# A helical minibinder on the strands of a DUF4783 protein

A tyrosine, one of a cluster of aromatic rings on a face of β-strands, marked the binding site on this target, a DUF4783 domain-containing protein from Bacteroidota. Glutamates, arginines and a serine-rich stretch completed the surface.

Target sequence: MKQLLLFLMVAPTFMAVNTNLAGISKALGDGDATALGNYFDDSVEVAILEQEDFYNKTQAVEKVRAFFQSHQPRSFNQIHKGSSQSSDSQYCIGDLVTADAKYRVYIYMKNVDGKTLIQELRFNKE

Starting 63-residue minibinder: PSEEAMAELRRDLNDFYDIMRGWTVRLLQRKRDAEGGDATDEELKARAARIIAKLRADWKDEN

This is the structural model for those sequences.
């Protein structure tokens, strides 16, 4: 009885580490806008080449899909990341290598009702 | 880390904080307009700067 409870408490904690950023990184590198959309908040600012606006999740996915179709991703590499417990937020700065160019990607995420969701996604050409 | 690598890191982080300030201003403006508030753009910019300065002090850089 006690040993089973200890295993249950340890297993969930171990699985939770860095899962959202890992999924976001994979979706970026794969050029999978639909998968990336699973990490968008209901309202997200997407900025592509200094043209930004707030979109709902569906519109944000469509915007990013068009970008990926024109600039097919080959890899995404995280360069810097950080977190804050007081604001329940995380950031990542990385490089998206595409068929035509390399883009610096800025990702800001917050905990929203127990989920870590993207609030700002920005692609700047390097 | 080399001097060039440290300079590049500082530029990347400064760019990110500028992005966050802009995003925060735009969020505050949207909320003000939706709620009929009377804060000026300059007041919202000052508030955004304070919010981002506090966030910057609280973050733990993992790379």
């Amino acid at each position: 009885m006690k040993q089973l409870l200890l295993f249950l408490m340890v297993a969930p904690t171990f699985m939770a580490v860095n899962t959202n950023l890992a999924g976001i990184s994979k979706a970026l590198g794969d050029g999978d806008a639909t998968a990336l959309g699973n990490y968008f908040d209901d309202s997200v600012e997407v900025a592509i080449l200094e043209q930004e606006d707030f979109y709902n999740k569906t519109q944000a996915v469509e915007k990013v899909r068009a970008f990926f179709q024109s600039h097919q991703p080959r890899s995404f590499n995280q360069i810097h990341k950080g977190s804050s417990q007081s604001s329940d937020s995380q950031y990542c700065i990385g490089d998206l290598v595409t068929a035509d160019a390399k883009y610096r990607v800025y990702i800001y995420m917050k905990n929203v009702d127990g989920k870590t969701l993207i609030q700002e996604l920005r692609f700047n050409k390097e | 880390p080399s001097e060039e690598a440290m300079a590049e890191l500082r530029r990347d982080l400064n760019d990110f904080y500028d992005i966050m300030r802009g995003w925060t201003v735009r969020l505050l403006q949207r909320k003000r307009d939706a709620e009929g508030g009377d804060a000026t753009d300059e007041e919202l910019k000052a508030r955004a700067a304070r919010i981002i300065a506090k966030l910057r002090a609280d973050w733990k850089d993992e790379n």

That tyrosine was the target's Tyr106, and its companions included Tyr91 and Tyr108. The binder laid its first helix across them, while the end of its second helix and its tail ran beside the target's Lys81 to Ser86. All structures and binding effects described here were predicted by computation, and none was measured in an experiment. Each variant was compared with the baseline, meaning the best design up to that point.

## The first helix and the aromatic face

The first swap, L27M, replaced a binder leucine that rested on the target's Phe54. The modelled interface was essentially unchanged in quality, and the baseline stayed. Methionine met the same ring, suggesting that either hydrophobic side chain could cover it.

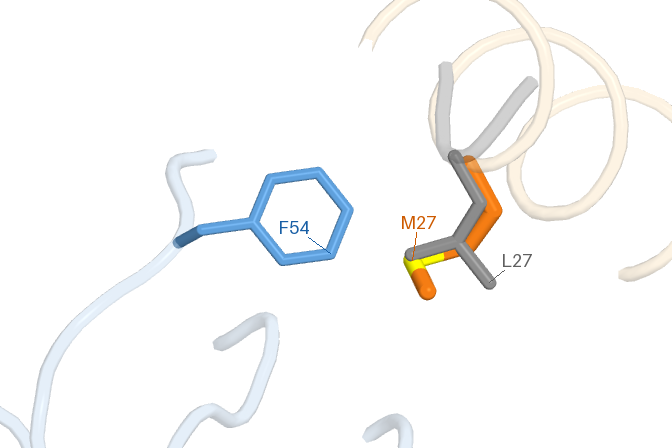
The L27M swap beside target Phe54, with the old side chain in gray, the new one in orange and the target in blue. Throughout, dashed lines are the polar contacts of just the one model drawn; the description keeps to bonds found in a majority of the models.

I19Y+M20Y changed the binder's Ile19, which touched target Tyr106, Glu120 and Arg122, and its Met20, which touched target Tyr108. This variant was expected to be a far weaker binder and was dropped. It could not be placed reliably on the target. The added rings may have crowded the interface, but neither swap could be blamed individually.

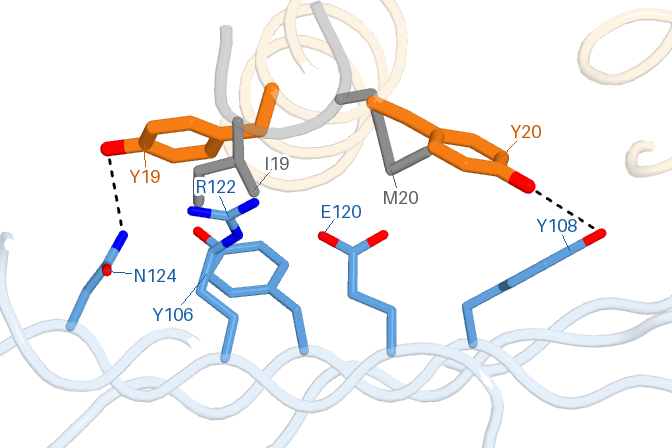
I19Y+M20Y among target Tyr106, Tyr108, Glu120 and Arg122.

M20D exchanged only the methionine lying against target Tyr108. The swap was computed to be strongly unfavorable, and no dependable binding pose emerged. A short, charged side chain probably paid heavily for shedding water where methionine had offered a nonpolar surface.

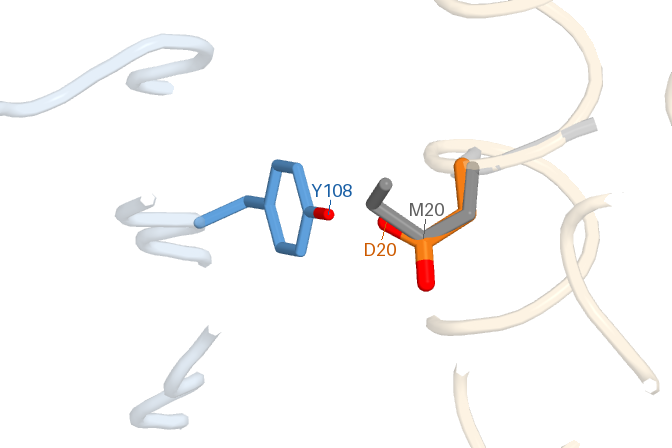
M20D near target Tyr108, with the variant superimposed on the earlier design's pose.

In D12E+F16V, the binder gave up Asp12, hydrogen-bonded to target His80 and salt-bridged to Arg104, and Phe16, nestled among target Tyr91, Ile93, Tyr106 and Tyr108. The modelled interface deteriorated severely, leaving the binder's position uncertain. Valine may have left a gap among the rings, or the longer acid may have fitted poorly; the pairing could not separate these possibilities.

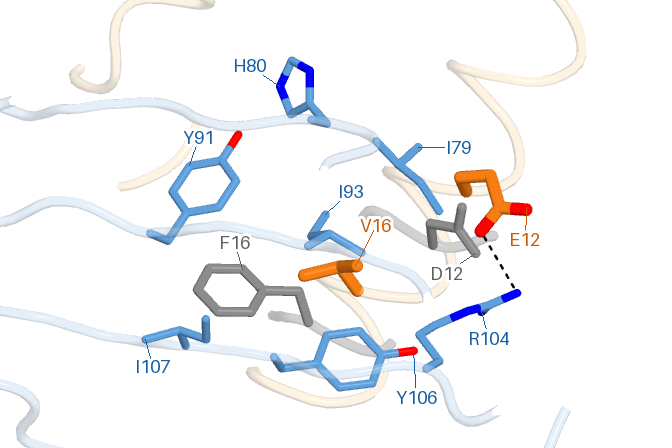
D12E+F16V with target His80, Tyr91, Ile93, Arg104 and Tyr106.

## The acidic patch and the serine-rich edge

W23H replaced a binder tryptophan that spread over target Glu45, Phe54, Tyr108, Gln119 and Glu120. The swap was computed to be favorable, and this variant became the baseline. Histidine kept contact with Phe54 and formed hydrogen bonds to both glutamates. A polar partner for those carboxylates was apparently worth more than the larger ring's coverage.

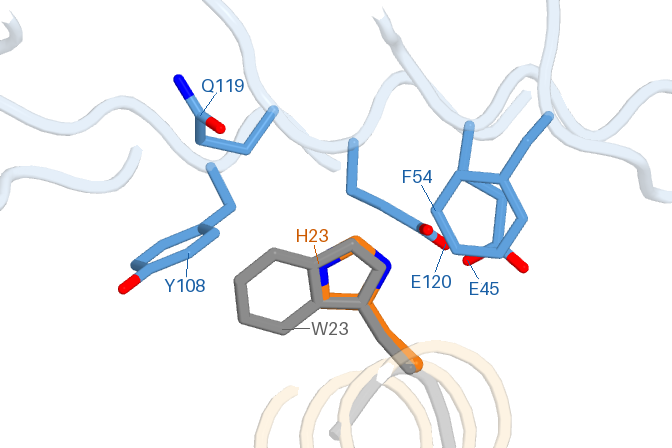
W23H among target Glu45, Phe54, Tyr108, Gln119 and Glu120.

On the binder's second helix, D58S altered an aspartate that was hydrogen-bonded to target Ser84 and Ser86. Predicted binding stayed about level, so the swap was not kept. Serine retained only the bond to Ser84, implying that the one to Ser86 added little.

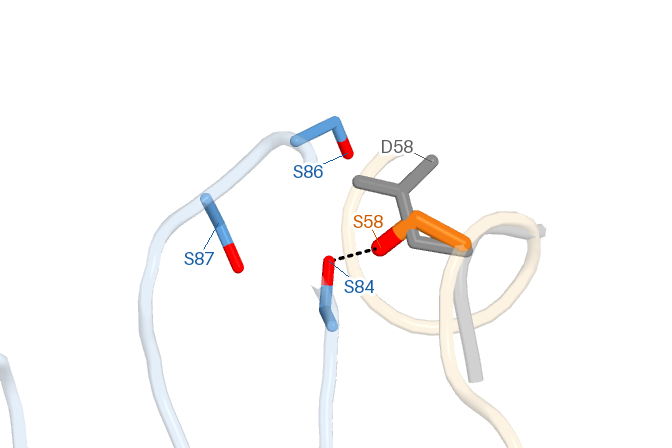
D58S near target Ser84, Ser86 and Ser87, with the old binder overlaid on the new pose.

D15T+H23R changed the binder's Asp15, which lay on target Tyr106, along with the histidine bonded to target Glu45 and Glu120. The modelled interface improved, and both swaps were carried forward. Thr15 still touched Tyr106, while Arg23 lay against both glutamates and target Tyr108. Elsewhere, binder Glu8 gained a salt bridge to target Arg104, and binder Asp12 traded its contact with target His80 for one with Ile93. A positive charge plausibly suited the acidic patch, although neither swap was tested alone.

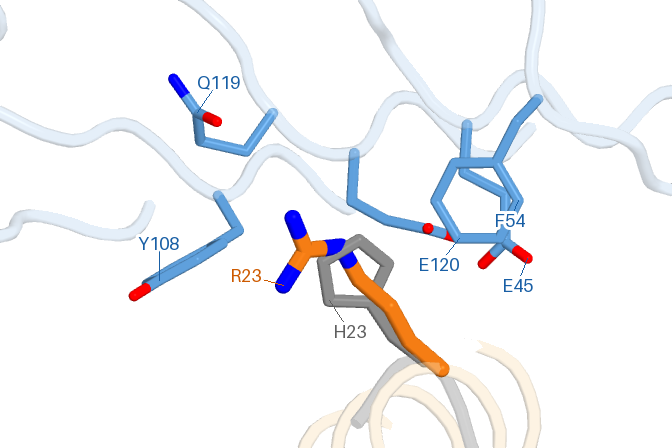
H23R with target Glu45, Phe54, Tyr108 and Glu120.

I19T put threonine in place of the binder isoleucine spanning target Tyr106, Glu120 and Arg122. The result was expected to be a much weaker binder. Threonine reached only Arg122, so the likely cost was the loss of nonpolar cover over the tyrosine and the glutamate's side chain.

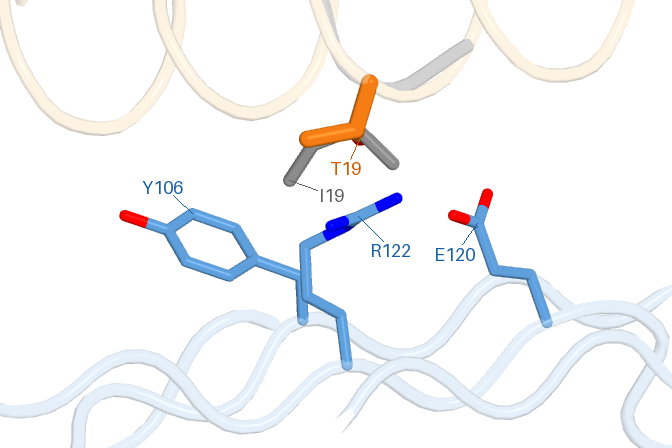
I19T beside target Tyr106, Glu120 and Arg122.

The binder's Arg26 formed salt bridges with target Glu45 and Glu52, though it also sat near the like charge of target Arg122. Swapping it in R26H was computed to be highly unfavorable. The variant had no well-defined pose, perhaps because a shorter, mostly neutral histidine could not maintain those bridges.

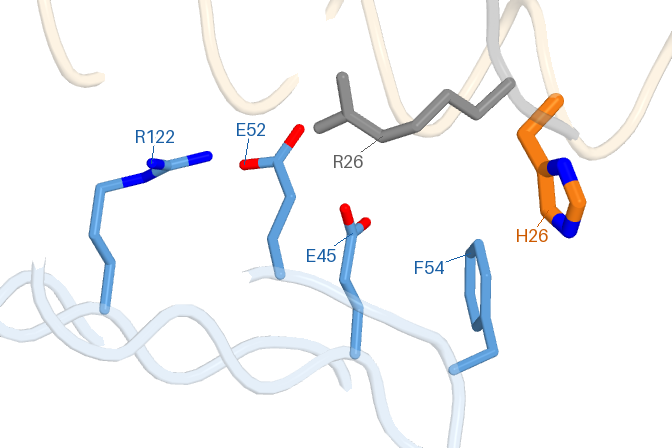
R26H with target Glu45, Glu52, Phe54 and Arg122.

At the tip of the binder's tail, N63D replaced an asparagine touching target His80. The computed effect was neutral, and the baseline stood. Aspartate made the same contact, suggesting little preference between an amide and an acid there.

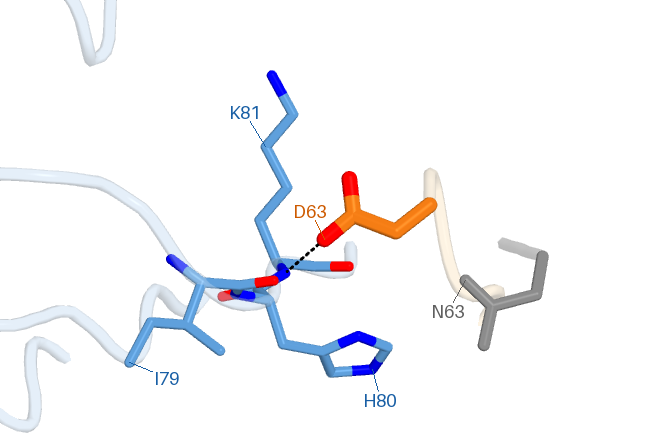
N63D near target Ile79, His80 and Lys81, with the old binder superimposed on the new pose.

R23A cut back the binder arginine that lay along target Glu45, Tyr108 and Glu120. The modelled interface deteriorated sharply, and no trustworthy pose remained. Tryptophan, histidine and arginine had all reached these glutamates, whereas alanine's methyl group was presumably too short to engage them.

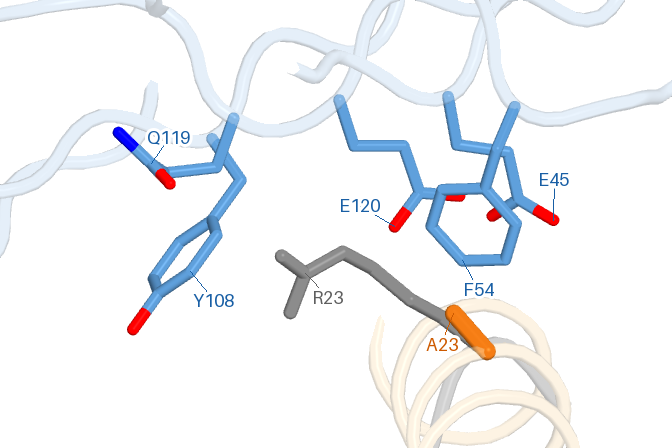
R23A facing target Glu45, Phe54, Tyr108 and Glu120.

## Around the target's Arg104, His80 and Tyr91

D12F+E62T removed the binder aspartate that paired with target Arg104 and touched Ile93, plus a tail glutamate that touched target Gly82 and hydrogen-bonded to Ser83. Together the swaps were computed to be very unfavorable. Phe12 leaned on target Ile79 and Arg104, and Thr62 bonded to the backbone of target Lys81. Arg104 lost its salt bridges to both Asp12 and Glu8 of the binder, a plausible cause, though the tail swap might have contributed.

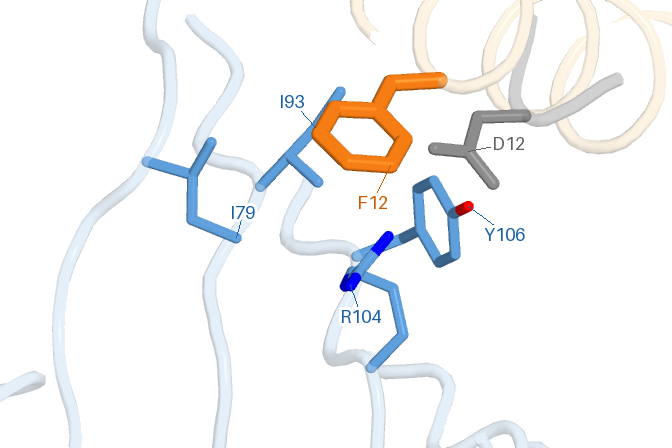
D12F among target Ile79, Ile93, Arg104 and Tyr106.

D12Y changed that same partner of target Arg104 on its own. This variant was expected to be a far weaker binder. Tyrosine contacted target Ile79, Ile93 and Arg104 and even hydrogen-bonded to the arginine, while binder Arg23 lost touch with target Glu45. Extra packing and a neutral hydrogen bond seemed a poor substitute for the charge pair.

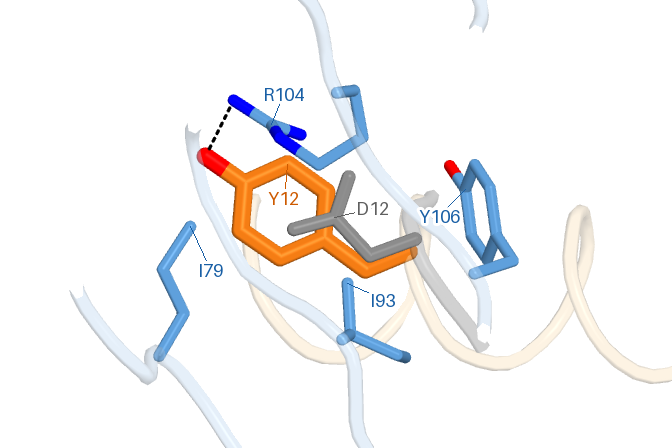
D12Y beside target Ile79, Ile93, Arg104 and Tyr106.

In the binder's tail, W59M replaced a tryptophan set against target Ser83, Ser84, Tyr91 and Tyr108. The variant was expected to be a stronger binder and became the baseline. Methionine followed target Gly82 to Ser84 and kept Tyr91. Binder Leu55 now reached target Tyr108 as Arg23 left it, and binder Asp12 regained its hydrogen bond to target His80. The slimmer, flexible side chain may have let its surroundings settle more comfortably.

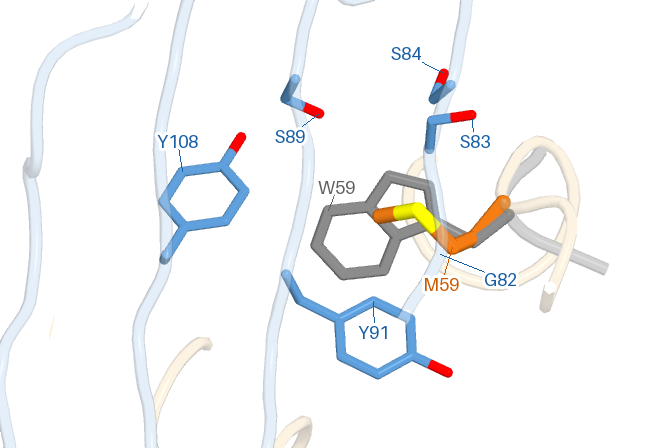
W59M with target Gly82, Ser83, Ser84, Tyr91 and Tyr108.

L9Y introduced a ring where a binder leucine touched target His80. The modelled interface neither improved nor deteriorated appreciably, so leucine stayed. Tyrosine met the same histidine, and its added bulk apparently found nothing more to engage.

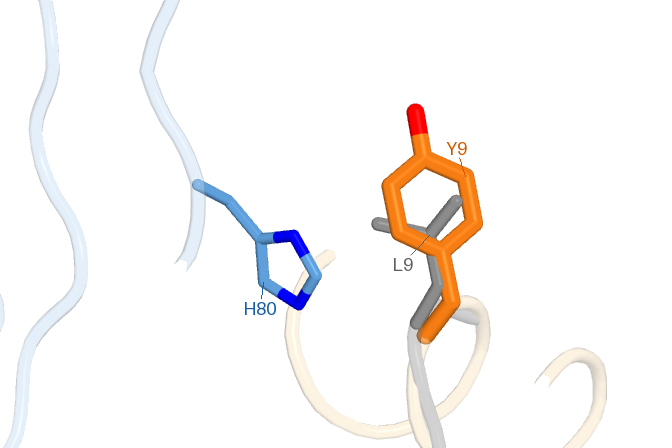
L9Y next to target His80.

## Along the helices and into the tail

I19M+R26H replaced the binder isoleucine on target Tyr106, Glu120 and Arg122, and the arginine bridging target Glu45 and Glu52. The pair was computed to be unfavorable and was set aside. Met19 preserved isoleucine's contacts, but His26 touched only target Phe54, and the binder's newly gained contacts from Asp12 and Leu55 disappeared. The missing salt bridges were the likelier cause, given R26H alone. The penalty was smaller this time, but the baseline had also changed, so Met19 could not be credited with a rescue.

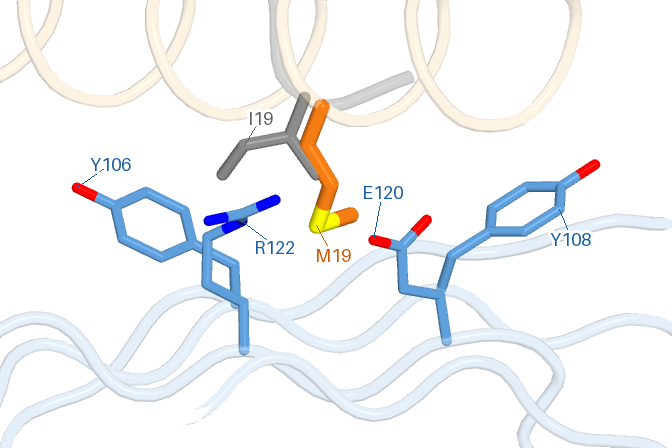
I19M among target Tyr106, Tyr108, Glu120 and Arg122.

A53E+D61P changed a binder alanine with no lasting target contact and a tail aspartate hydrogen-bonded to target Tyr91. Expected binding was much the same, and neither swap was kept. Glu53 found no steady partner, while Pro61 only grazed target Lys81, Gly82 and Tyr91. The hydrogen bond to the tyrosine therefore looked dispensable.

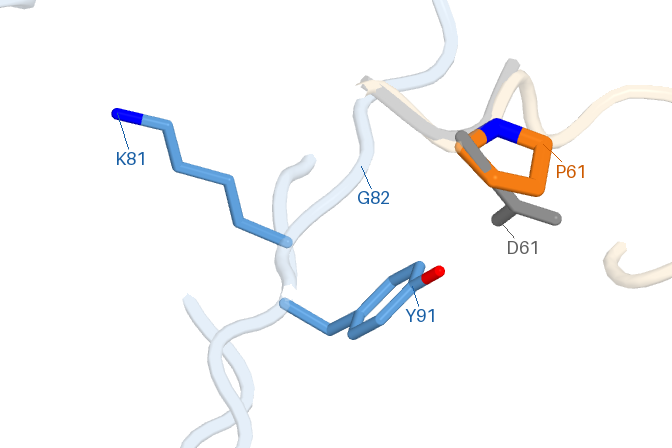
D61P near target Lys81, Gly82 and Tyr91.

I52V shortened an isoleucine on the binder's second helix that made no consistent contact with the target. The swap was computed to be neutral and left the baseline in place. Valine also stayed clear of the target, which probably explained the indifference.

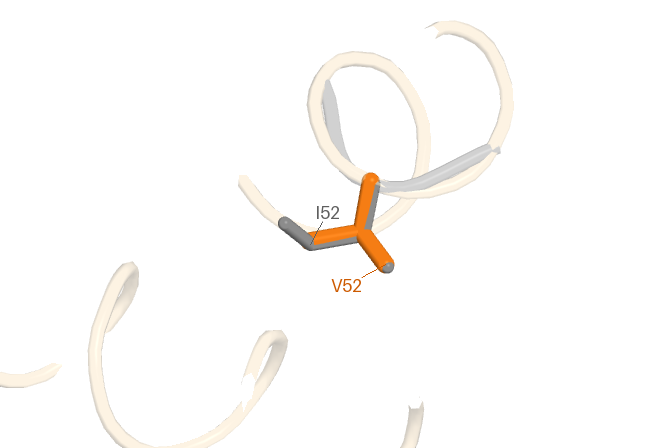
The I52V swap, with no target residue near enough to be drawn.

## The interface as a whole

The best design overall carried D15T+W23R+W59M relative to the start, with position 23 having passed through histidine. It was expected to be a far stronger binder than the starting design, and its interface was predicted with confidence.

Final sequence: PSEEAMAELRRDLNTFYDIMRGRTVRLLQRKRDAEGGDATDEELKARAARIIAKLRADMKDEN

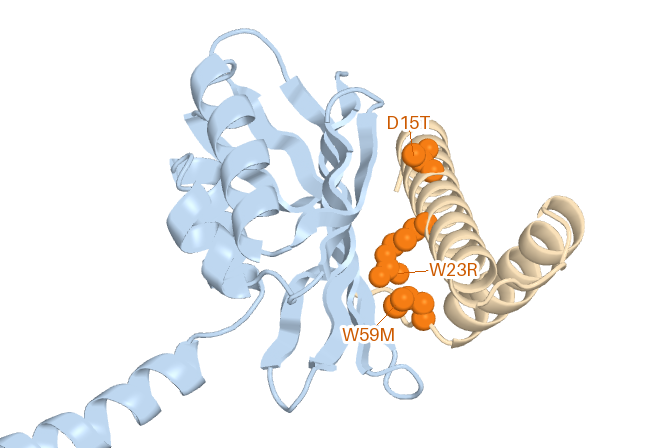
The whole final complex, with the target in pale blue, the binder in pale orange and the side chains that differ from the start as orange spheres.

The predictions favored a first helix with a nonpolar middle and complementary charges on either side. In the middle, the binder's Phe16, Ile19 and Met20 covered the target's tyrosines. Short polar replacements at 19 or 20 were strongly disfavored, as was a pair of tyrosines there. The case for Phe16 rested on its contacts and on a combined swap.

On one side, the models preferred aspartate at binder position 12, joined by Glu8, opposite target Arg104. On the other, the target's Glu45, Glu52 and Glu120 were best met by arginine at binder position 26 and a sizeable hydrogen-bond donor at 23, either histidine or, alongside Thr15, arginine. In the tail, methionine was favored over tryptophan at 59, next to backbone hydrogen bonds from binder Lys60 and Glu62 to target Ser83 and Lys81.

Binder positions 9, 27, 52, 53, 58, 61 and 63 tolerated the swaps tried without predicted gain. What the predictions advised against was putting an aromatic ring at 12, making the helix's middle polar, trimming position 23 to alanine or giving up the salt bridges at 26.